The target is an endonuclease domain-containing protein from Streptomyces. The site spans a helix, the loop and strand that follow it, and nearby helical surface. The binder is an antibody Fv, with residues numbered sequentially along each chain.

Target sequence: MRVPPRARAWLPLLDPRSGSPAETIARLRLHDAGLRPVAQATLRTASGRTLRPDFLFRAQGLVVEVEGYTFHGTRDAHASDLRRFNELQSCPEVRRILRFTATEVFRNPDRFVAEVRAALAELEG

Starting design: VH: QVQLQESGPGLVKPSQTLSLTCSFSGFPLGRSQLDFGWIRQPSGKGLEWLAHIDGYGDTNYNPSLKSRLTISKDTSKNQVSLKITSVTAADTAVYFCAHSVHNRTVFAYWGQGTLVTVSS VL: DIQMTQSTSSLSASVGDRVTITCRASQSISDKLNWYQQKPGKAVKLLIYYANKLQSGVPSRFSGSGSGTDYTLTISSLQQEDFATYFCQQSLGSSATFGQGTKLEIK

Structure prediction before any mutation:
């Protein structure tokens, strides 16, 4: 990803573990909004396997997943998505999972942040 | 505050398609990450989960009824719908819609329900 | 498919009593168990989610416990308004199943 000149002040805040441009932008938008998901978060499933969610708000138990461009029509991709969702839900500390497309994060970042905030508020009430 | 209201035909003849609508309100304007489910209760009986639809648009159905069920959501109308094809007397029940908060099947807010009777 | 069993269909108790309602799952459900209250003429109400978490606005006399396959709803001091039917429900994975319900009658 080409870094624009105004973004240089943000470089120390970028997490190099982010695997996609959409995840990187999502992390920056959450940070700019004052939200602080756990860095380099890991979760343990009920079976003891380690999962790495895109974003975790550990106190509230909120997982946020930003999907790269993926065609959901394939049998293998759909089956893999279902297994990951079920494994995340089996984690004792996971209370809610939100999923966003890359398009939502790029084109509607204020809405992305607003949805995350609303979910956090619902979990805290 | 979150509110849900079911509407349905009241009376449906056997073999027809039952169509139900849930109107929802009390959410922030333009919010799309909302999860909903449908549950039914035959008279004097327990609760039976039918389907859910999440904010991403993924659907899941009760396996024993899956071939006859379709859940959909129209966010522009603030509505969630359920269709049940080829109804019989066994489909006579009160039908509830619900909003899920914690996961897709933790039904935190319920409508009052609407009675549907299947009779010739 | 995960079966949820509430072995007691009906229970009578007096105001002030401590009441316990049990629920058993056919397999471990990782504490993904919810309790609901249904009163005639009113919307169904979520009481407890994930075995022991109290839903907002629910009185503290309600509590949940258990793990694995065996779960319990407790009302510590029964009130007149607690006359209702109580359902357990598993929310593990992508499906849901309810117990048959336990009707609580106050005498």
């Amino acid at each position: 990803m080409r870094v624009p000149p105004r973004a240089r002040a943000w470089l120390p805040l970028l997490d190099p573990r982010s695997g996609s441009p959409a995840e990187t932008i999502a992390r920056l938008r959450l940070h700019d909004a004052g939200l602080r998901p756990v860095a380099q978060a890991t979760l343990r499933t009920a079976s003891g396997r380690t999962l790495r969610p895109d974003f975790l708000f550990r106190a509230q138990g909120l997982v946020v997943e930003v999907e790269g461009y993926t065609f959901h029509g394939t049998r293998d991709a759909h089956a893999s998505d279902l297994r990951r969702f079920n494994e995340l839900q089996s984690c004792p500390e996971v209370r809610r999972i939100l999923r966003f497309t890359a398009t939502e994060v790029f084109r509607n970042p204020d809405r992305f942040v607003a949805e995350v905030r609303a979910a956090l508020a619902e979990l805290e009430g | 505050q979150v509110q849900l209201q079911e509407s349905g035909p009241g009376l449906v003849k056997p073999s027809q398609t039952l169509s139900l609508t849930c109107s929802f309100s009390g959410f922030p304007l333009g919010r799309s990450q909302l999860d909903f489910g449908w549950i039914r209760q035959p008279s004097g009986k327990g609760l039976e989960w039918l389907a859910h639809i999440d904010g991403y648009g993924d659907t899941n159905y009760n396996p024993s009824l899956k071939s006859r069920l379709t859940i959909s959501k129209d966010t522009s109308k603030n509505q969630v719908s359920l269709k049940i094809t080829s109804v019989t007397a066994a489909d006579t029940a009160v039908y509830f819609c619900a909003h899920s908060v914690h996961n897709r099947t933790v039904f935190a807010y319920w409508g009052q329900g609407t009675l549907v009777t299947v009779s010739s | 498919d995960i079966q949820m069993t509430q072995s007691t269909s009906s229970l009578s108790a007096s105001v002030g009593d401590r009441v316990t309602i049990t629920c058993r799952a056919s397999q471990s459900i990782s504490d993904k168990l919810n309790w609901y209250q249904q009163k005639p003429g009113k919307a169904v109400k979520l009481l407890i989610y994930y075995a022991n978490k109290l839903q907002s606005g629910v009185p503290s006399r309600f509590s949940g416990s258990g793990s694995g396959t065996d779960y319990t709803l407790t009302i510590s001091s029964l009130q007149q308004e607690d006359f209702a039917t109580y359902f357990c429900q598993q929310s593990l994975g992508s499906s849901a199943t309810f117990g048959q319900g336990t009707k609580l009658e106050i005498k």

In the starting model, the heavy chain meets the target's strand around Arg99 and its helix at Phe85 and Gln89, while the light chain hydrogen-bonds to the target backbone between Gln89 and Arg95. Every structure and every change in binding here is computed, and none has been confirmed by experiment.

## Mutant 1

What happens with heavy-chain Q33R and H102F? The mutant is a poorer predicted binder than the starting design. Heavy-chain Gln33 hydrogen-bonds to the backbone of target Arg99 and rests against target Phe100, while heavy-chain His102 only grazes target Arg95 through Ile97. The mutant cannot be placed reliably on the target, so its contacts are unknown and neither edit can be singled out.

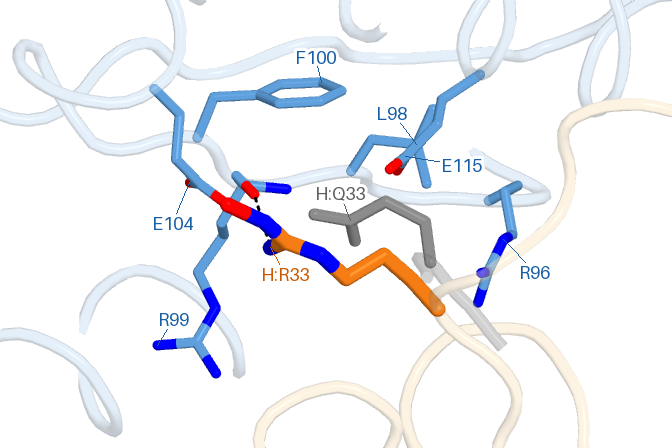
Heavy-chain Q33R, with the old side chain gray, the new one orange, and target residues including Arg99 and Phe100 blue. Here and below, any dashes link polar atoms that lie close in one sampled model; a bond that most other predictions lack is treated as absent in the text.

## Mutant 2

How do heavy-chain Y56D and R104Y fare? They are predicted to impair binding greatly compared with the start. Heavy-chain Tyr56 lies against target Arg99 and Thr101, and heavy-chain Arg104 against target Phe85, close to the like charge of target Arg99. Losing that packing may outweigh any relief of repulsion, but the mutant has no dependable model in which to check.

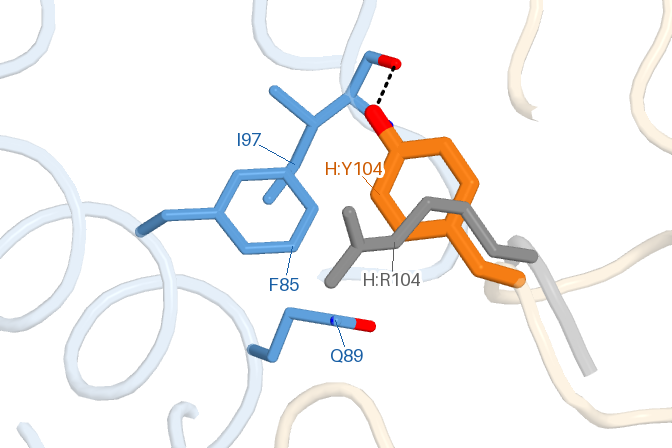
Heavy-chain R104Y beside target Phe85, Gln89 and Ile97.

## Mutant 3

What do light-chain K53R and L92T do? This mutant is inferior by the score, so the starting design stays. Light-chain Lys53 sits near the positive target Arg95, and light-chain Leu92 leans on target Ser90. Arginine keeps the like charge and threonine offers less nonpolar surface, but the mutant's placement is too uncertain to show what matters.

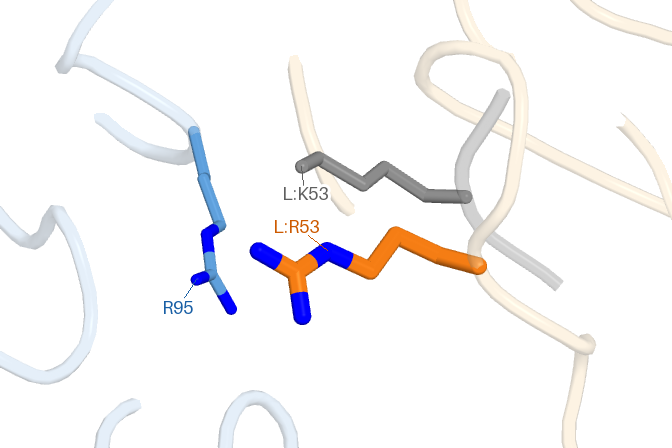
Light-chain K53R near target Arg95.

## Mutant 4

What follows from heavy-chain D58I, in CDR-H2? The mutant is a better predicted binder and becomes the best design so far. Heavy-chain Asp58 forms a salt bridge with target Arg99, whereas the isoleucine settles against target His78, Asp81 and Leu82.

Heavy-chain Gln33 and Asn60 also gain packing with target Leu98 and Leu82 respectively, and heavy-chain Thr105 hydrogen-bonds to target Gln89. The broader fit appears to be worth more than the lost charge pair.

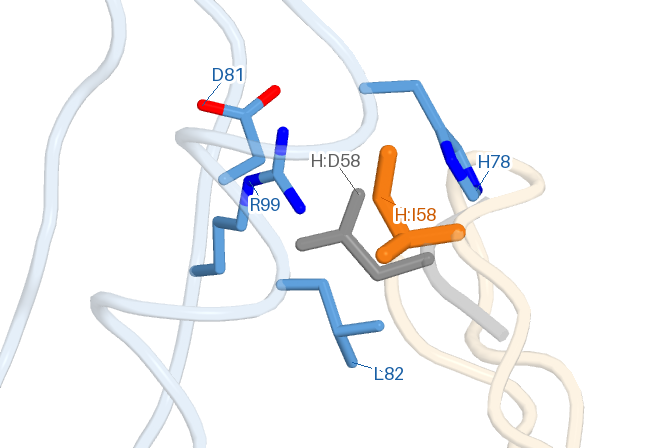
Heavy-chain D58I with target His78, Asp81, Leu82 and Arg99, the old binder laid onto the new pose.

## Mutant 5

What is the effect of heavy-chain R31H, in CDR-H1? Predicted binding is about level with the best design so far, and the edit is dropped. Heavy-chain Arg31 lies near the like-charged target Arg96, while the histidine only brushes target Glu115. Any repulsion it relieves seems to count for little.

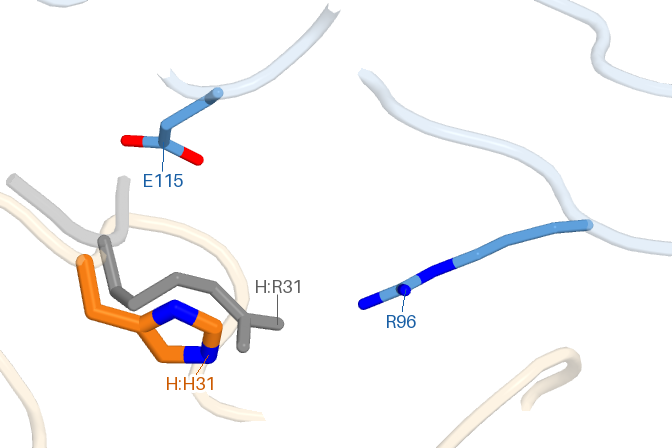
Heavy-chain R31H with target Arg96 and Glu115.

## Mutant 6

How do heavy-chain G30S and N60D compare with the best design so far? They are roughly equal to it by the score, and neither is kept. Heavy-chain Gly30 scarcely reaches target Arg111 and Glu115, while the serine hydrogen-bonds to that glutamate. Heavy-chain residue 60 touches target Leu82 in either form.

Elsewhere, heavy-chain Arg104 bonds to target Asn86 and leaves the like charge of target Arg99, but heavy-chain Gln33 loses its packing with target Leu98. Extra hydrogen bonds need not improve a design.

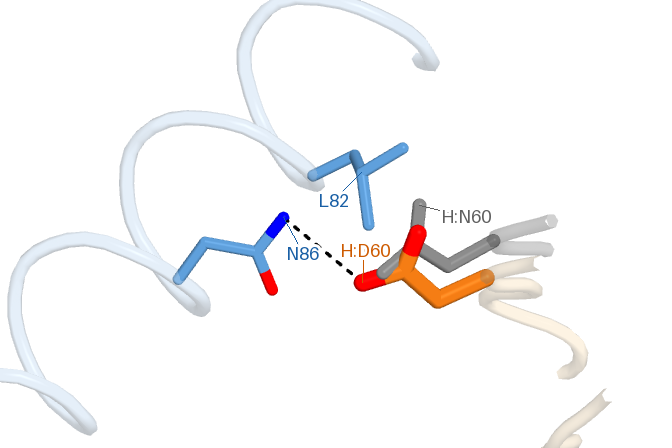
Heavy-chain N60D near target Leu82 and Asn86.

## Mutant 7

What about heavy-chain Q33R with N103S? The mutant is expected to be a much weaker binder. In the best design so far, heavy-chain Gln33 lies along target Leu98 and Arg99, bonding to the latter's backbone, and heavy-chain Asn103 rests on target Gln89. No reliable placement emerges after the edits. Both Q33R mutants lose ground, hinting that arginine fits poorly beside target Arg99, though each carries a second edit.

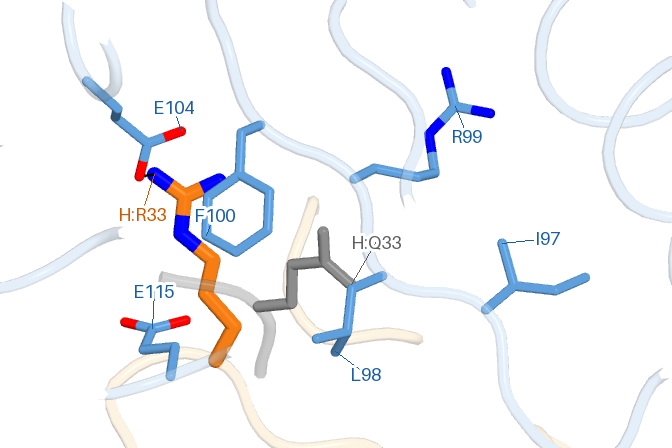
Heavy-chain Q33R with target residues including Leu98, Arg99 and Phe100.

## Mutant 8

What comes of heavy-chain D54N and H102F? They are predicted to improve binding, and both are carried forward with D58I. Heavy-chain Asp54 gives up its salt bridge to target Arg99, and the asparagine just skims target Phe85. Where heavy-chain His102 meets target Glu122, the larger, more hydrophobic phenylalanine also covers target Arg96 and Leu123.

The binder shifts. Heavy-chain Tyr56 gains packing with target Leu98 and heavy-chain Ile58 with target Phe85, and heavy-chain Asn60 bonds to target Asn86. Heavy-chain Arg31 moves away from target Arg96, while heavy-chain Gln33 loses its backbone bond and its packing with target Leu98. Better nonpolar packing may explain the gain, but neither edit can be credited alone.

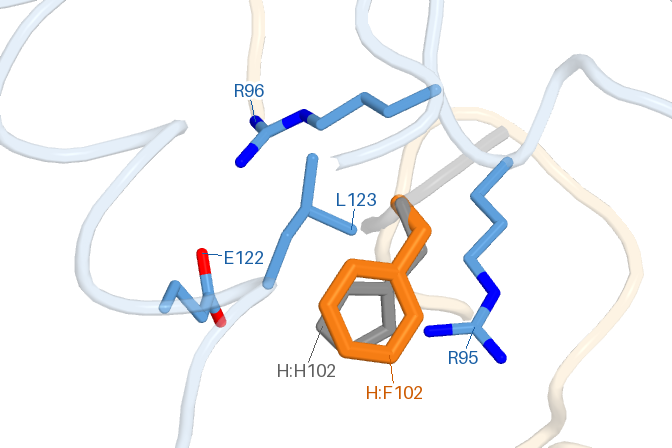
Heavy-chain H102F among target Arg95, Arg96, Glu122 and Leu123.

## Mutant 9

How does heavy-chain T59I, in CDR-H2, fare? Predicted binding is essentially unchanged, and the best design so far stands. The threonine makes only glancing contact with target Leu82, and the isoleucine makes no lasting contact, which suggests a peripheral position.

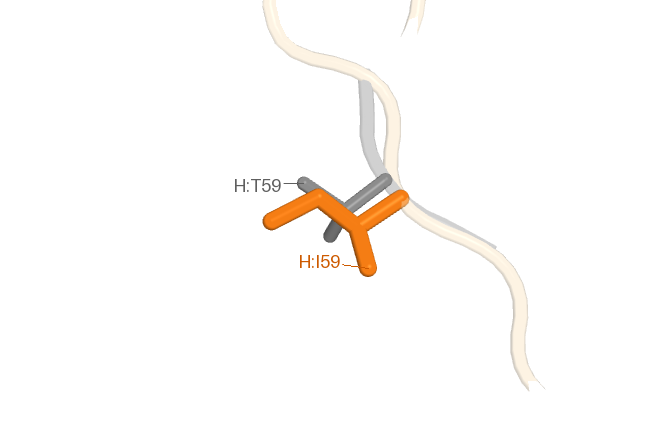
Heavy-chain T59I, with no target residue close enough to draw.

## Mutant 10

What do heavy-chain R104L and light-chain G93S bring? The mutant is a poorer predicted binder and is set aside. Heavy-chain Arg104, in CDR-H3, hydrogen-bonds to the side chain of target Gln89 and the backbone of target Gln89, Val94 and Arg95. Leucine can bond only through its own backbone, here to target Gln89. Light-chain residue 93 keeps a backbone bond to that glutamine.

The binder also shifts, trading several contacts elsewhere. The lost arginine bonds are a plausible cause, though this pair cannot establish it.

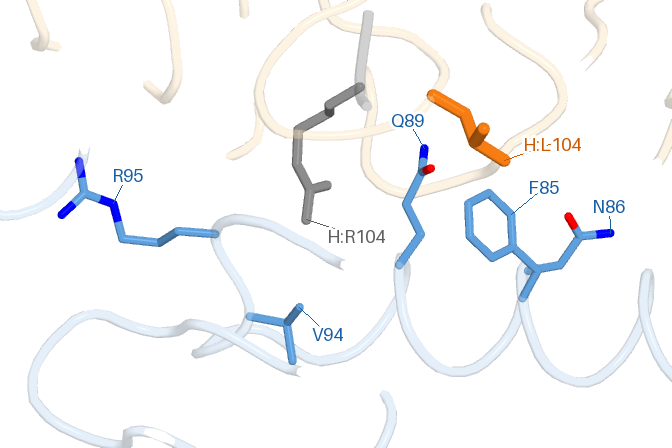
Heavy-chain R104L with target Phe85, Asn86, Gln89, Val94 and Arg95.

## Mutant 11

What happens with heavy-chain N103W and light-chain K32D? The mutant is far inferior by the score. Heavy-chain Asn103 bonds to target Arg96 and, through its own backbone, to target Gln89. Light-chain Lys32 bonds to the backbone of target Pro92 and Val94 and lies against target Arg95.

Aspartate cannot donate the lysine's hydrogen bonds, and tryptophan may be too bulky. Both explanations are tentative, since the mutant has no trustworthy bound model.

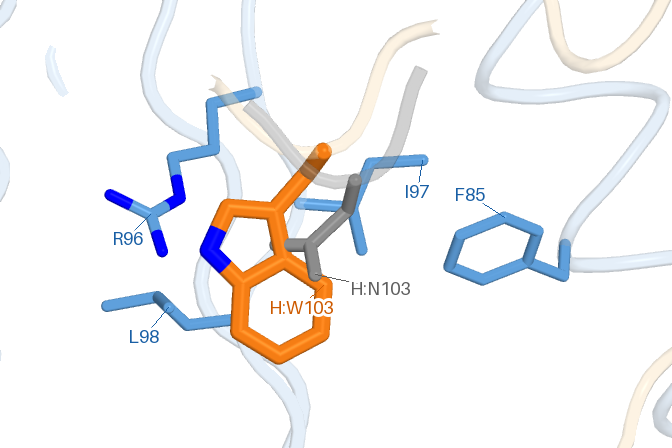
Heavy-chain N103W, laid onto the earlier design's pose, with target Phe85, Arg96, Ile97 and Leu98.

## Mutant 12

How does heavy-chain T59I do alongside heavy-chain V106I? The mutant is expected to be a stronger binder and becomes the best design so far. Heavy-chain Thr59 only grazes target Leu82, and neither heavy-chain Val106 nor either new isoleucine touches the target consistently. Elsewhere, light-chain Lys53 gains a bond to the backbone of target Gly125, and heavy-chain Phe102 loses its packing with target Leu123.

These contacts do not clearly explain the gain. Since T59I alone is neutral, V106I seems to be needed, perhaps through an indirect effect on CDR-H3.

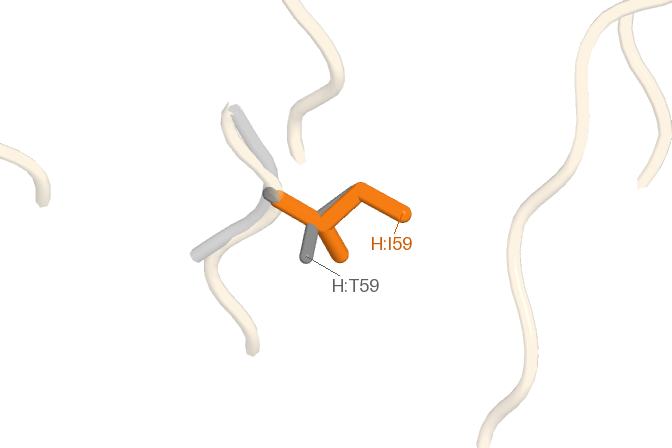
Heavy-chain T59I, with no target residue near enough to show.

## Mutant 13

What results from heavy-chain R104L with light-chain S94A? The pair is predicted to impair binding and is not kept. The leucine rests against target Gln89 and Arg95 in place of the arginine's hydrogen bonds. Light-chain Ser94 bonds to target Asn86, which the alanine hardly reaches. Light-chain Ser30 and Lys32 also lose their bonds to the backbone of target Pro92. New contacts, such as those from heavy-chain Asn103 to target Phe85 and Ile97, apparently do not compensate.

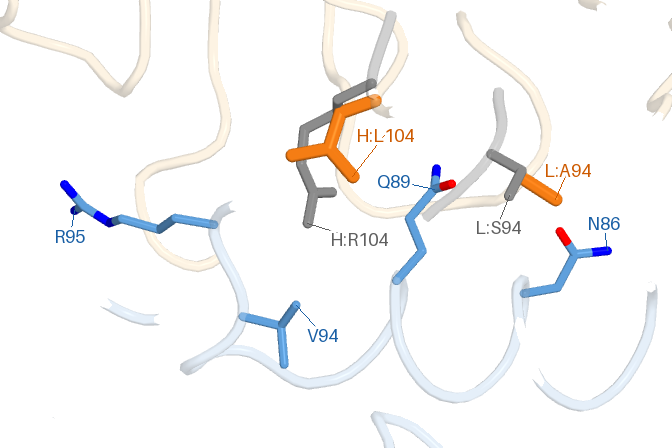
Heavy-chain R104L and light-chain S94A with target Asn86, Gln89, Val94 and Arg95.

## Mutant 14

How do heavy-chain N103D and R104L fare together? The mutant is a far poorer predicted binder than the best design so far. The aspartate loses the asparagine's bonds to target Gln89 and Arg96 and, despite its charge, forms no salt bridge with the latter. The leucine again replaces hydrogen bonds with packing. Among other changes, light-chain Asp31 loses its salt bridge to target Arg95, so the disturbance seems to reach both chains.

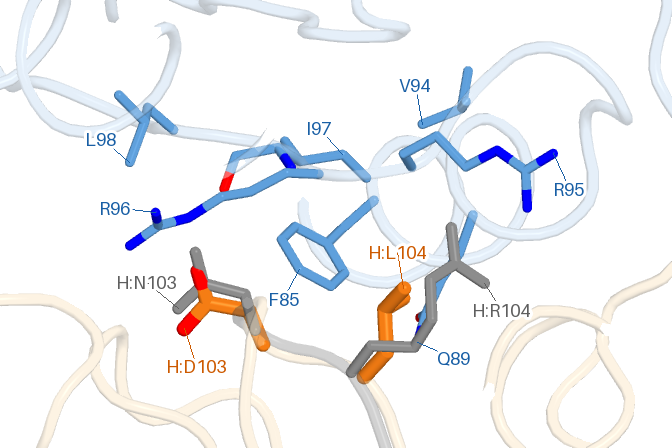
Heavy-chain N103D and R104L with target residues including Gln89, Arg95 and Arg96.

## Mutant 15

What does heavy-chain R104L do alone? The mutant is expected to be a weaker binder, and the edit is dropped. Leucine lies against target Gln89 and Arg95 but cannot reproduce the arginine's bonds to the target backbone. Light-chain Lys32 gains backbone bonds, yet light-chain Ser30 loses its bond to target Pro92 and light-chain Asp31 its salt bridge.

Arginine's long reach and hydrogen-bond donors probably suit this loop. The larger drop in mutant 14 suggests that N103D adds a cost, at least alongside leucine.

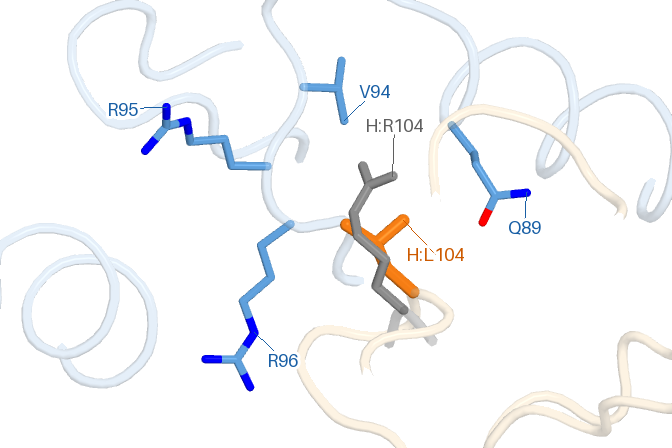
Heavy-chain R104L beside target Gln89, Val94, Arg95 and Arg96.

## Mutant 16

What is the effect of heavy-chain Y56F, in CDR-H2? The mutant is inferior by the score, so the tyrosine stays. Both rings fit against target Phe85, Leu98 and Arg99, and phenylalanine adds target Ile97, but only tyrosine hydrogen-bonds to the backbone of target Arg99. Light-chain bonds to target Pro92 and Gly125 also disappear. The hydroxyl likely anchors the ring in a way that packing cannot replace.

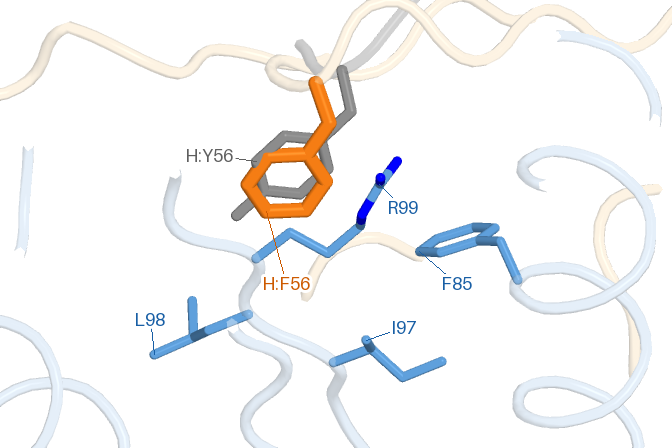
Heavy-chain Y56F among target Phe85, Ile97, Leu98 and Arg99.

## The overall best design

Mutant 12 is the best overall, carrying heavy-chain D54N, D58I, T59I, H102F and V106I. It is a far better predicted binder than the start, and its interface is modelled with moderate confidence.

Final design: VH: QVQLQESGPGLVKPSQTLSLTCSFSGFPLGRSQLDFGWIRQPSGKGLEWLAHINGYGIINYNPSLKSRLTISKDTSKNQVSLKITSVTAADTAVYFCAHSVFNRTIFAYWGQGTLVTVSS VL: DIQMTQSTSSLSASVGDRVTITCRASQSISDKLNWYQQKPGKAVKLLIYYANKLQSGVPSRFSGSGSGTDYTLTISSLQQEDFATYFCQQSLGSSATFGQGTKLEIK

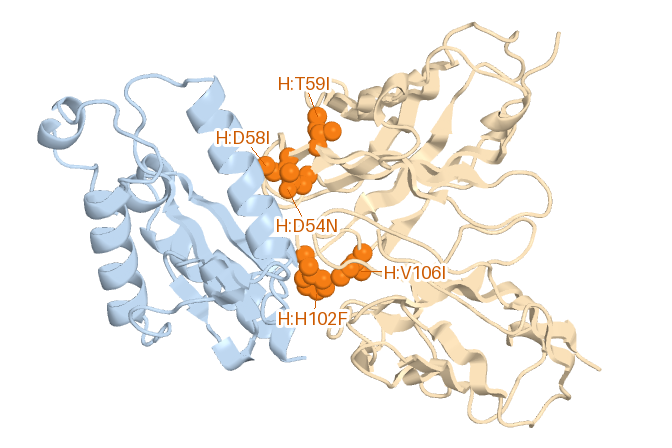
The whole final complex, with the target pale blue, the binder pale orange and side chains that differ from the start as orange spheres.

## What this target wants

The predictions favor nonpolar packing held in place by hydrogen bonds, many to the target's backbone. Single edits support three heavy-chain choices: hydrophobic Ile58 against target Leu82 and Phe85, Tyr56 with both ring and hydroxyl at target Arg99, and Arg104 donating bonds to target Gln89, Val94 and Arg95.

Paired edits give less direct support for aromatic Phe102, neutral Asn54 and Asn103, and Ile106 in the heavy chain, and for the hydrogen-bond donors Lys32 and Ser94 in the light chain. Light-chain Ser30, Asp31 and Tyr50, never edited, complete the modelled grip on target Pro92 and Arg95.

The predictions disfavor trading the hydrogen bonds of heavy-chain Tyr56 or Arg104 for packing alone and, less certainly, replacing heavy-chain Asn103 or putting arginine at heavy-chain position 33. Although the site is rich in arginine, no mutant that adds an aspartate comes out ahead, and two that remove one do. Here the predictions favor close fit and well-placed hydrogen bonds over simple charge matching.